Swaps in an antibody against a winged helix-turn-helix protein

The target is a winged helix-turn-helix domain-containing protein from Eubacteriales: MDSDNGKRLTPSEQALWDTLCDNRGKAVPRGQLLAVVGYPAGINTRTLDVHIQHLRRKMGQEARIETVFRIGYRLAV

The starting antibody Fv, numbered sequentially along each chain, is: VH: EVQLVESGGGLVQPGGSLRLSCAASGFQFDDSHMNWVRQAPGKGLEWVGQIITRDPSYTTHYAESVKGRFTISRDDSKNSLYLQMNSLKTEDTAVYYCARQAGQWEPMDYWGQGTTVTVSS VL: DIVMTQTPLSLSVTPGQPASISCKSSQSLVGSYGRTFLNWVLQKPGQSPQRLIYEVSNRDSGVPDRFSGSGSGTDFTLKISRVEAEDVGVYYCMQDGRTVTFGQGTKLEIK

Modelled complex:
Amino acid sequence: MDSDNGKRLTPSEQALWDTLCDNRGKAVPRGQLLAVVGYPAGINTRTLDVHIQHLRRKMGQEARIETVFRIGYRLAV
Amino acid sequence: EVQLVESGGGLVQPGGSLRLSCAASGFQFDDSHMNWVRQAPGKGLEWVGQIITRDPSYTTHYAESVKGRFTISRDDSKNSLYLQMNSLKTEDTAVYYCARQAGQWEPMDYWGQGTTVTVSS
Amino acid sequence: DIVMTQTPLSLSVTPGQPASISCKSSQSLVGSYGRTFLNWVLQKPGQSPQRLIYEVSNRDSGVPDRFSGSGSGTDFTLKISRVEAEDVGVYYCMQDGRTVTFGQGTKLEIK
Repeated sequence: MDSDNGKRLTPSEQALWDTLCDNRGKAVPRGQLLAVVGYPAGINTRTLDVHIQHLRRKMGQEARIETVFRIGYRLAV
Repeated sequence: EVQLVESGGGLVQPGGSLRLSCAASGFQFDDSHMNWVRQAPGKGLEWVGQIITRDPSYTTHYAESVKGRFTISRDDSKNSLYLQMNSLKTEDTAVYYCARQAGQWEPMDYWGQGTTVTVSS
Repeated sequence: DIVMTQTPLSLSVTPGQPASISCKSSQSLVGSYGRTFLNWVLQKPGQSPQRLIYEVSNRDSGVPDRFSGSGSGTDFTLKISRVEAEDVGVYYCMQDGRTVTFGQGTKLEIK
């Protein structure tokens, strides 16, 4: 896994990145992303947003991880 | 520490236009969704609209009362949020607050001090 | 649009006594993934609004434990177990499922 800022991805960040890449172009719902990082679907936490924020910073703007508001996240084609 | 500072309020005649700004600091502005909320004198809070971040077009949503007249925009390089208000009516008289929404499933968590818009003949 | 109705619209409370504010929504506030988009906002005199309780019952940082939120579906309550002078202000319930709407506000005063 490549990171534009040279920082290594955490296990949770790596799992999220791999999932977004496997679904490139399609929104991945919140529940699926939470399950990937080991949280129960429907858990009431900001943790997913924070993981995505950190992943965006490590991968850089060119990675194009897009917010699909109140649905999930998508890696653009 | 998070800071939000609104500016650009003033007195304007009905039918006029005004542009409000909100300067943000103390957080990663480009990770946050931003909202405008207003409060007419002696009245309760009313949501005006929002602009979300990190989507293809910076999607915006508006309350029905302002749709077609108000436009929300942002400049992430300047950590700034804007509200363009056109075709102003007396009922738009209010204190306008900007408010941060730090995550897409969370409510607004920080509010600015507000800027006053008065629409009067 | 989802209508938020607060009762009472005004409260006058002797210090040390409890207070209770009801909020009813015109539609269920339970959204995707079982989350409930009901929040409480406080506006103290002369100040900007501040978040008090989010997602029904979670107190924001720095909010005393005498404040508690409860409820489900369309029916929600904010309680203050022992009102203090610093609690004066206007309390708004607020939903933010897709759009955002506020209740009318409940003004809390000290007797």

All structures and outcomes here are computed predictions that no measurement has verified.

What is the predicted consequence for binding of leucine in place of heavy-chain Ile52, in CDR-H2?

Result: Reduced binding. Ile52 rests against the target's Phe69, but the variant cannot be placed on the target with confidence, so contacts cannot explain the decline. The starting design remains the incumbent, the best so far.

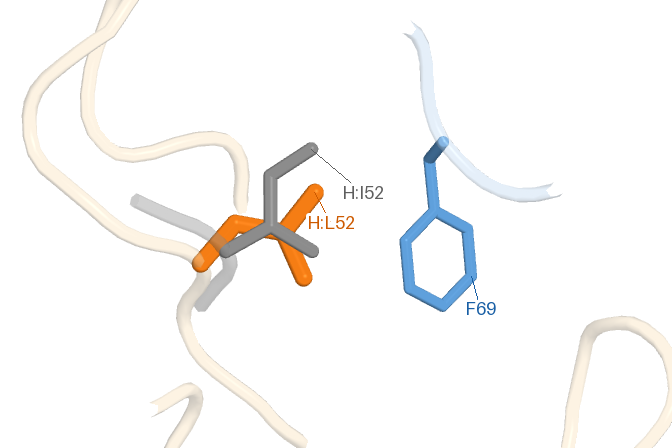
Leucine in place of heavy-chain Ile52 beside target Phe69, with the old side chain gray, the new one orange and the target blue. These views use one predicted model apiece and draw its polar contacts as dashes; the text counts only contacts that most of the models share.

Is predicted binding lost with tyrosine in place of heavy-chain Asp31, in CDR-H1?

Result: Yes, it declines sharply. Asp31 touches Gln53 and forms a salt bridge with Arg57, both on a target helix. The variant has no reliable pose, though replacing that negative charge with a bulky neutral ring is a plausible cause. The swap is dropped.

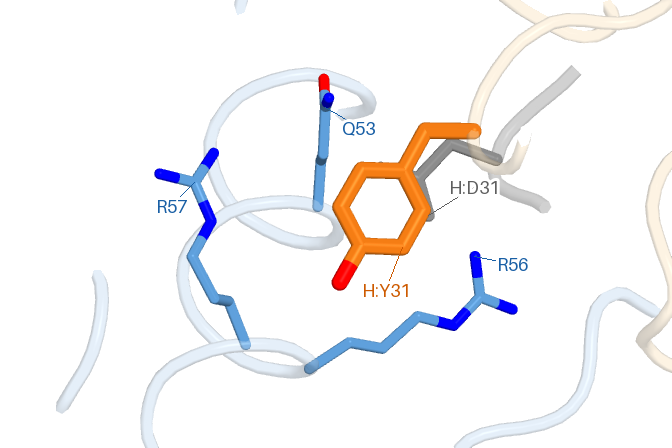
Tyrosine in place of heavy-chain Asp31, with target Gln53, Arg56 and Arg57.

Does serine in place of light-chain Gly97, in CDR-L3, weaken or strengthen the modelled association?

Result: It strengthens it, and the swap is kept. Both residues hydrogen-bond to target Arg70 through their backbone, so no new contact accounts for the gain. Serine is less flexible than glycine and may steady the loop.

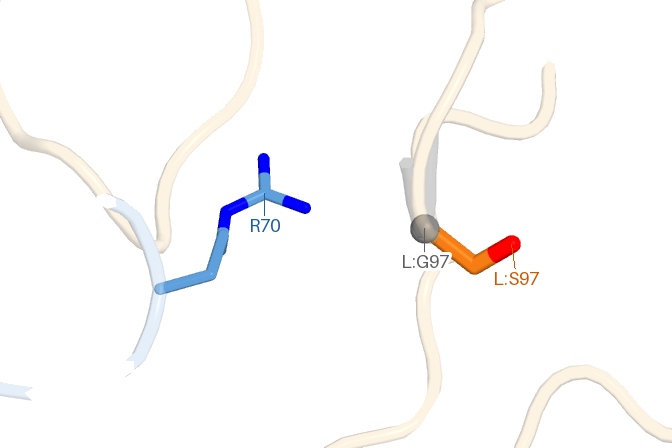
Serine in place of light-chain Gly97, with target Arg70.

Claim: aspartate in place of light-chain Gly31, in CDR-L1, gives a better predicted binder than the incumbent. Agree or disagree?

Result: Agree, it is expected to bind better. Neither residue touches the target consistently, which leaves the improvement unexplained by contacts. Light-chain Asp31 joins Ser97 in the incumbent.

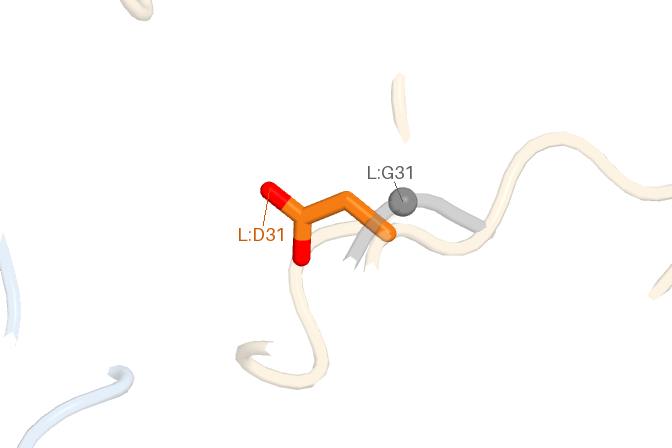
Aspartate in place of light-chain Gly31, with no target residue near enough to draw.

If glutamine in place of heavy-chain His33, in CDR-H1, were the only difference from the incumbent, would computed binding remain the same?

Result: No, it would decrease. Histidine lies against target Thr67 and Phe69, whereas glutamine only grazes Phe69, suggesting that the flat ring fits better. New contacts from heavy-chain Thr53 and Asp55 to the target strand carrying Thr67 apparently do not compensate. His33 stays.

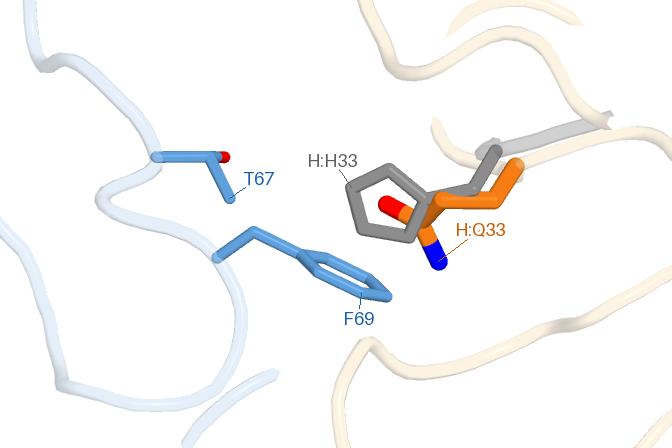
Glutamine in place of heavy-chain His33, with target Thr67 and Phe69.

This round introduces tyrosine in place of light-chain Ser97. What happens to binding?

Result: Predicted binding stays about level. The backbone hydrogen bond to target Arg70 persists, and the large ring adds no contact. Heavy-chain Arg54 no longer sits near the like-charged target Arg57, without evident benefit. The incumbent keeps serine.

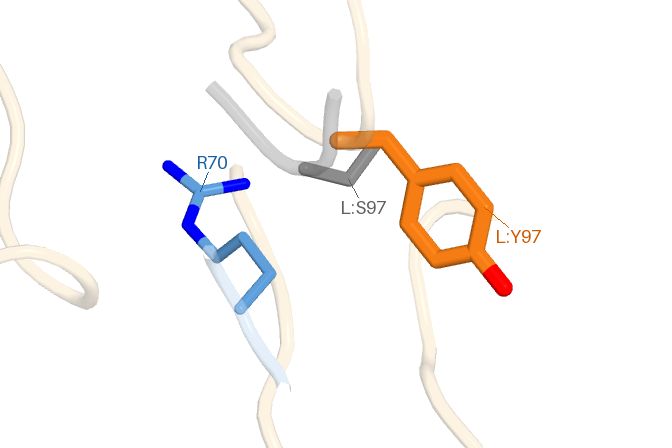
Tyrosine in place of light-chain Ser97, with target Arg70.

How would you summarise the effect of asparagine in place of heavy-chain Asp55, in CDR-H2?

Result: Reduced predicted binding. Aspartate only brushes target Thr67, while asparagine hydrogen-bonds to target Gln61, leans on Glu66 and pairs backbones with Thr67. However, heavy-chain Ala102 loses its backbone bond to target Gln53, and heavy-chain Trp105 loses contact with target Ile71. Those losses, or the missing charge, may outweigh the local gains. Asp55 stays.

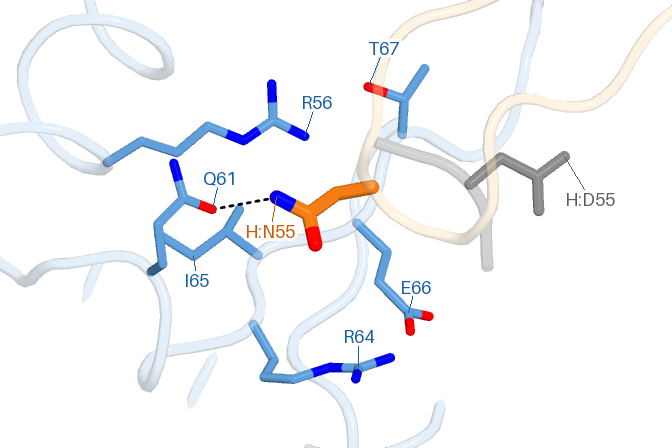
Asparagine in place of heavy-chain Asp55, with target residues including Gln61, Glu66 and Thr67.

Is binding lost with valine in place of heavy-chain Ile52?

Result: No, it is predicted to be roughly preserved. Valine is one carbon smaller but likewise branched and hydrophobic, and it touches target Thr67 and Phe69 just as isoleucine does in the incumbent. With no clear gain, the swap is set aside.

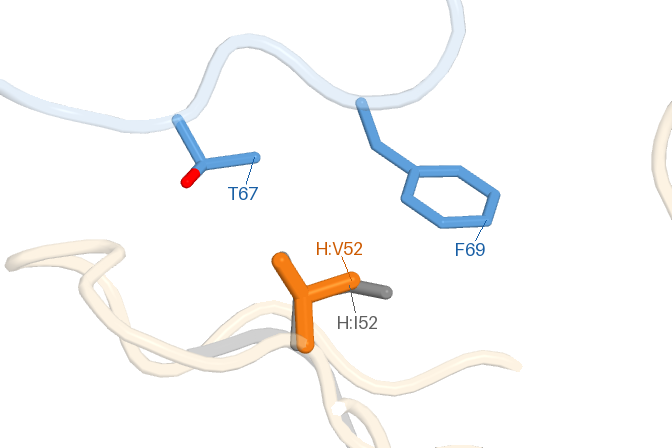
Valine in place of heavy-chain Ile52, with target Thr67 and Phe69.

Does phenylalanine in place of heavy-chain Gln101, in CDR-H3, weaken or strengthen the predicted association?

Result: It weakens it greatly. Glutamine makes only glancing contact with target Phe69 and Arg70. A rigid aromatic ring might crowd or reshape the loop, but the variant's pose is too uncertain to tell. The incumbent stands.

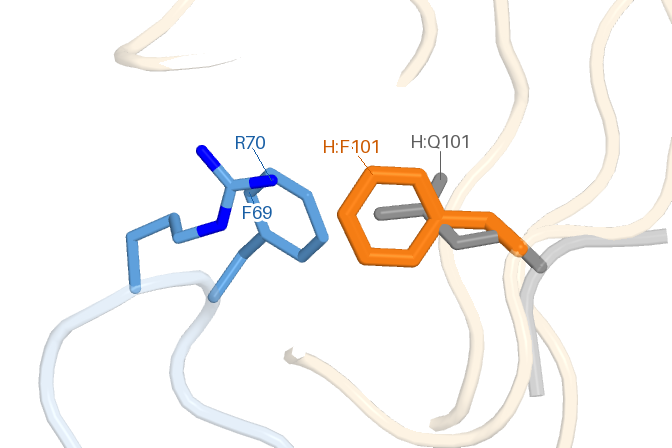
Phenylalanine in place of heavy-chain Gln101, laid onto the earlier design's pose, with target Phe69 and Arg70.

Claim: leucine in place of heavy-chain Ile52, now alongside light-chain Ser97 and Asp31, improves on the incumbent. Agree or disagree?

Result: Agree, it is predicted to bind better, and it is carried forward. Leucine keeps contact with target Phe69 but not Thr67, and heavy-chain His33 lets go of both. Meanwhile heavy-chain Arg54 leaves the like-charged target Arg56 and hydrogen-bonds to the side chain and backbone of target Gln61, which may explain the gain. The same swap fares worse in the first round, so its effect appears to depend on the surrounding design.

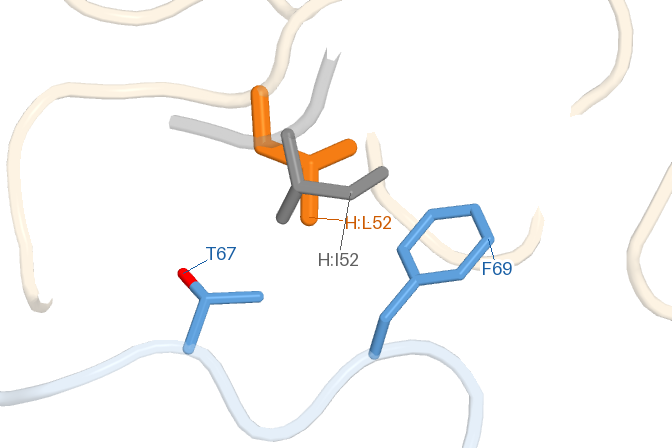
Leucine in place of heavy-chain Ile52, with target Thr67 and Phe69.

If threonine in place of heavy-chain Gln104, in CDR-H3, were the only change, would predicted binding remain the same?

Result: No, it would fall steeply. Glutamine's side chain hydrogen-bonds to the target backbone at Arg70 and Gly72. Threonine keeps the bonds from its own backbone to target Asp49 and Arg70 and adds one to Tyr73, but loses both of glutamine's side-chain bonds and the contact with target Thr67. It is probably too short to replace them. Gln104 stays.

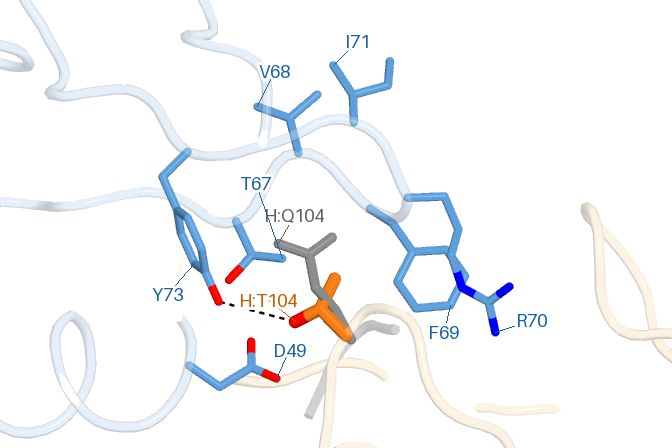
Threonine in place of heavy-chain Gln104, with target residues including Asp49, Thr67, Arg70 and Tyr73.

Suppose alanine goes in place of heavy-chain Asp55. What happens to binding?

Result: Computed binding decreases. In this incumbent, aspartate touches target Arg64 and Glu66 and pairs backbones with Thr67. Alanine loses the Arg64 contact, while heavy-chain Arg54 loses its bond to target Gln61's backbone and light-chain Ser97 its bond to target Arg70. Asparagine also fares worse here, so the negative charge may matter. Aspartate is retained.

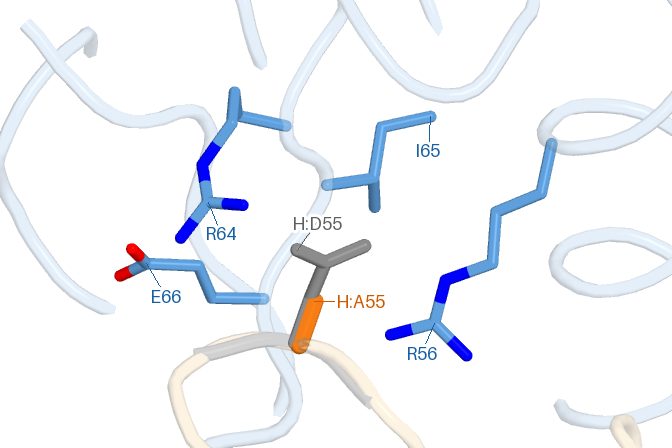
Alanine in place of heavy-chain Asp55, with target Arg56, Arg64, Ile65 and Glu66.

What is the binding consequence of methionine in place of heavy-chain Gln104?

Result: Much weaker predicted binding. Methionine keeps the backbone bonds to target Asp49 and Arg70 and spreads across Thr67, Phe69, Arg70, Gly72 and Tyr73. Like threonine, though, it lacks the amide that bonds to the target backbone, and broader packing seems a poor substitute. The swap is dropped.

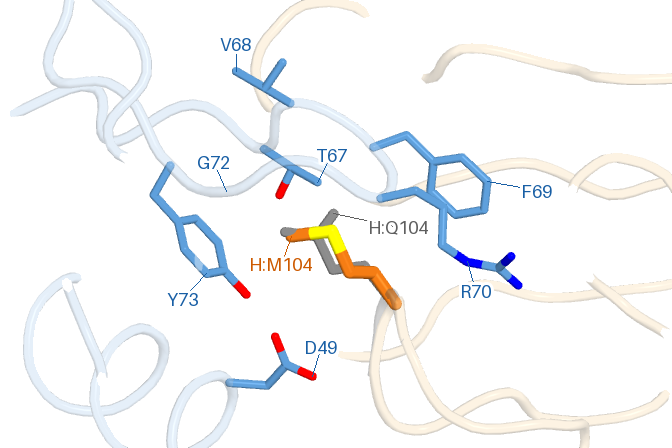
Methionine in place of heavy-chain Gln104, with target residues including Phe69, Arg70, Gly72 and Tyr73.

Is modelled binding lost with tyrosine in place of heavy-chain Trp105, in CDR-H3?

Result: Yes, it declines greatly. Tryptophan spans target Arg30, Leu48, Asp49, Arg70, Gly72 and Tyr73. Tyrosine rests only against Arg30, Asp49 and Ile71, and light-chain Ser97 loses its bond to target Arg70. New hydrogen bonds to the target backbone at Ile71 and Gly72 apparently cannot replace the larger ring's coverage. Trp105 stays.

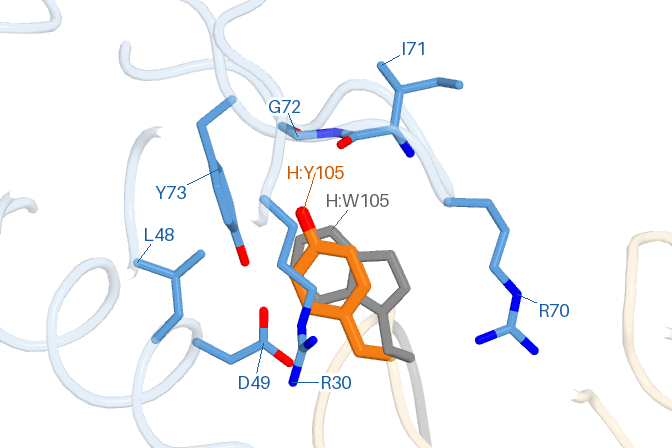
Tyrosine in place of heavy-chain Trp105, with target residues including Arg30, Leu48, Ile71 and Gly72.

Does glutamine in place of light-chain Ser97 weaken or strengthen the predicted association?

Result: It does neither appreciably. The backbone bond to target Arg70 remains, and serine, tyrosine and glutamine probably perform alike because that bond does not use the side chain. The incumbent is unchanged.

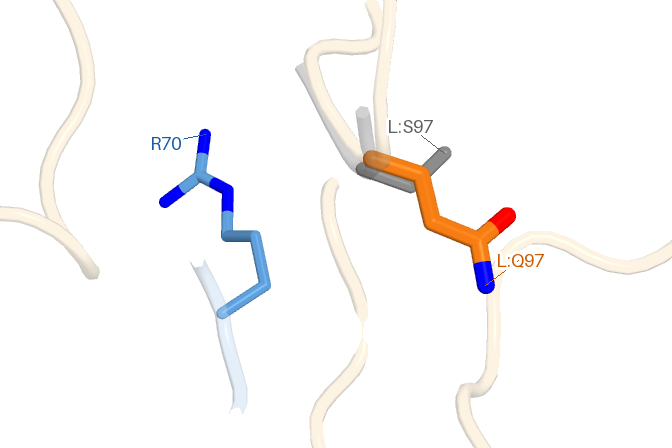
Glutamine in place of light-chain Ser97, with target Arg70.

The best design overall carries heavy-chain Leu52 with light-chain Asp31 and Ser97, and is predicted to bind far better than the start.

Its sequence is: VH: EVQLVESGGGLVQPGGSLRLSCAASGFQFDDSHMNWVRQAPGKGLEWVGQILTRDPSYTTHYAESVKGRFTISRDDSKNSLYLQMNSLKTEDTAVYYCARQAGQWEPMDYWGQGTTVTVSS VL: DIVMTQTPLSLSVTPGQPASISCKSSQSLVDSYGRTFLNWVLQKPGQSPQRLIYEVSNRDSGVPDRFSGSGSGTDFTLKISRVEAEDVGVYYCMQDSRTVTFGQGTKLEIK

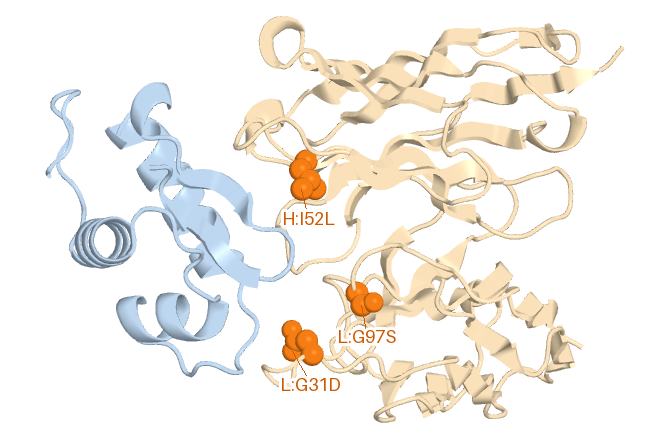
The whole final complex, with the target pale blue, the binder pale orange and the side chains that differ from the start as orange spheres.

For this target, the predictions favor a CDR-H3 that pairs an amide with a broad aromatic ring: heavy-chain Gln104 bonds to the target backbone at Arg70 and Gly72, while Trp105 covers the surface around Leu48 and Tyr73. They also favor acidic side chains facing the target's arginines. Heavy-chain Asp30 and Asp31 meet Arg57, heavy-chain Asp55 touches Arg64, heavy-chain Glu106 pairs with Arg46, and light-chain Asp96 with Arg70, although only Asp31 and Asp55 among these are tested by swaps.

Target Phe69 suits a branched hydrophobic residue at heavy-chain position 52, with leucine preferred once both light-chain swaps are present. Aspartate is favored over glycine at light-chain position 31, and serine, tyrosine or glutamine all serve at light-chain position 97. In the heavy chain, the predictions argue against removing the charge at 31 or 55, putting glutamine at 33 or phenylalanine at 101, giving up the amide at 104, or shrinking the ring at 105.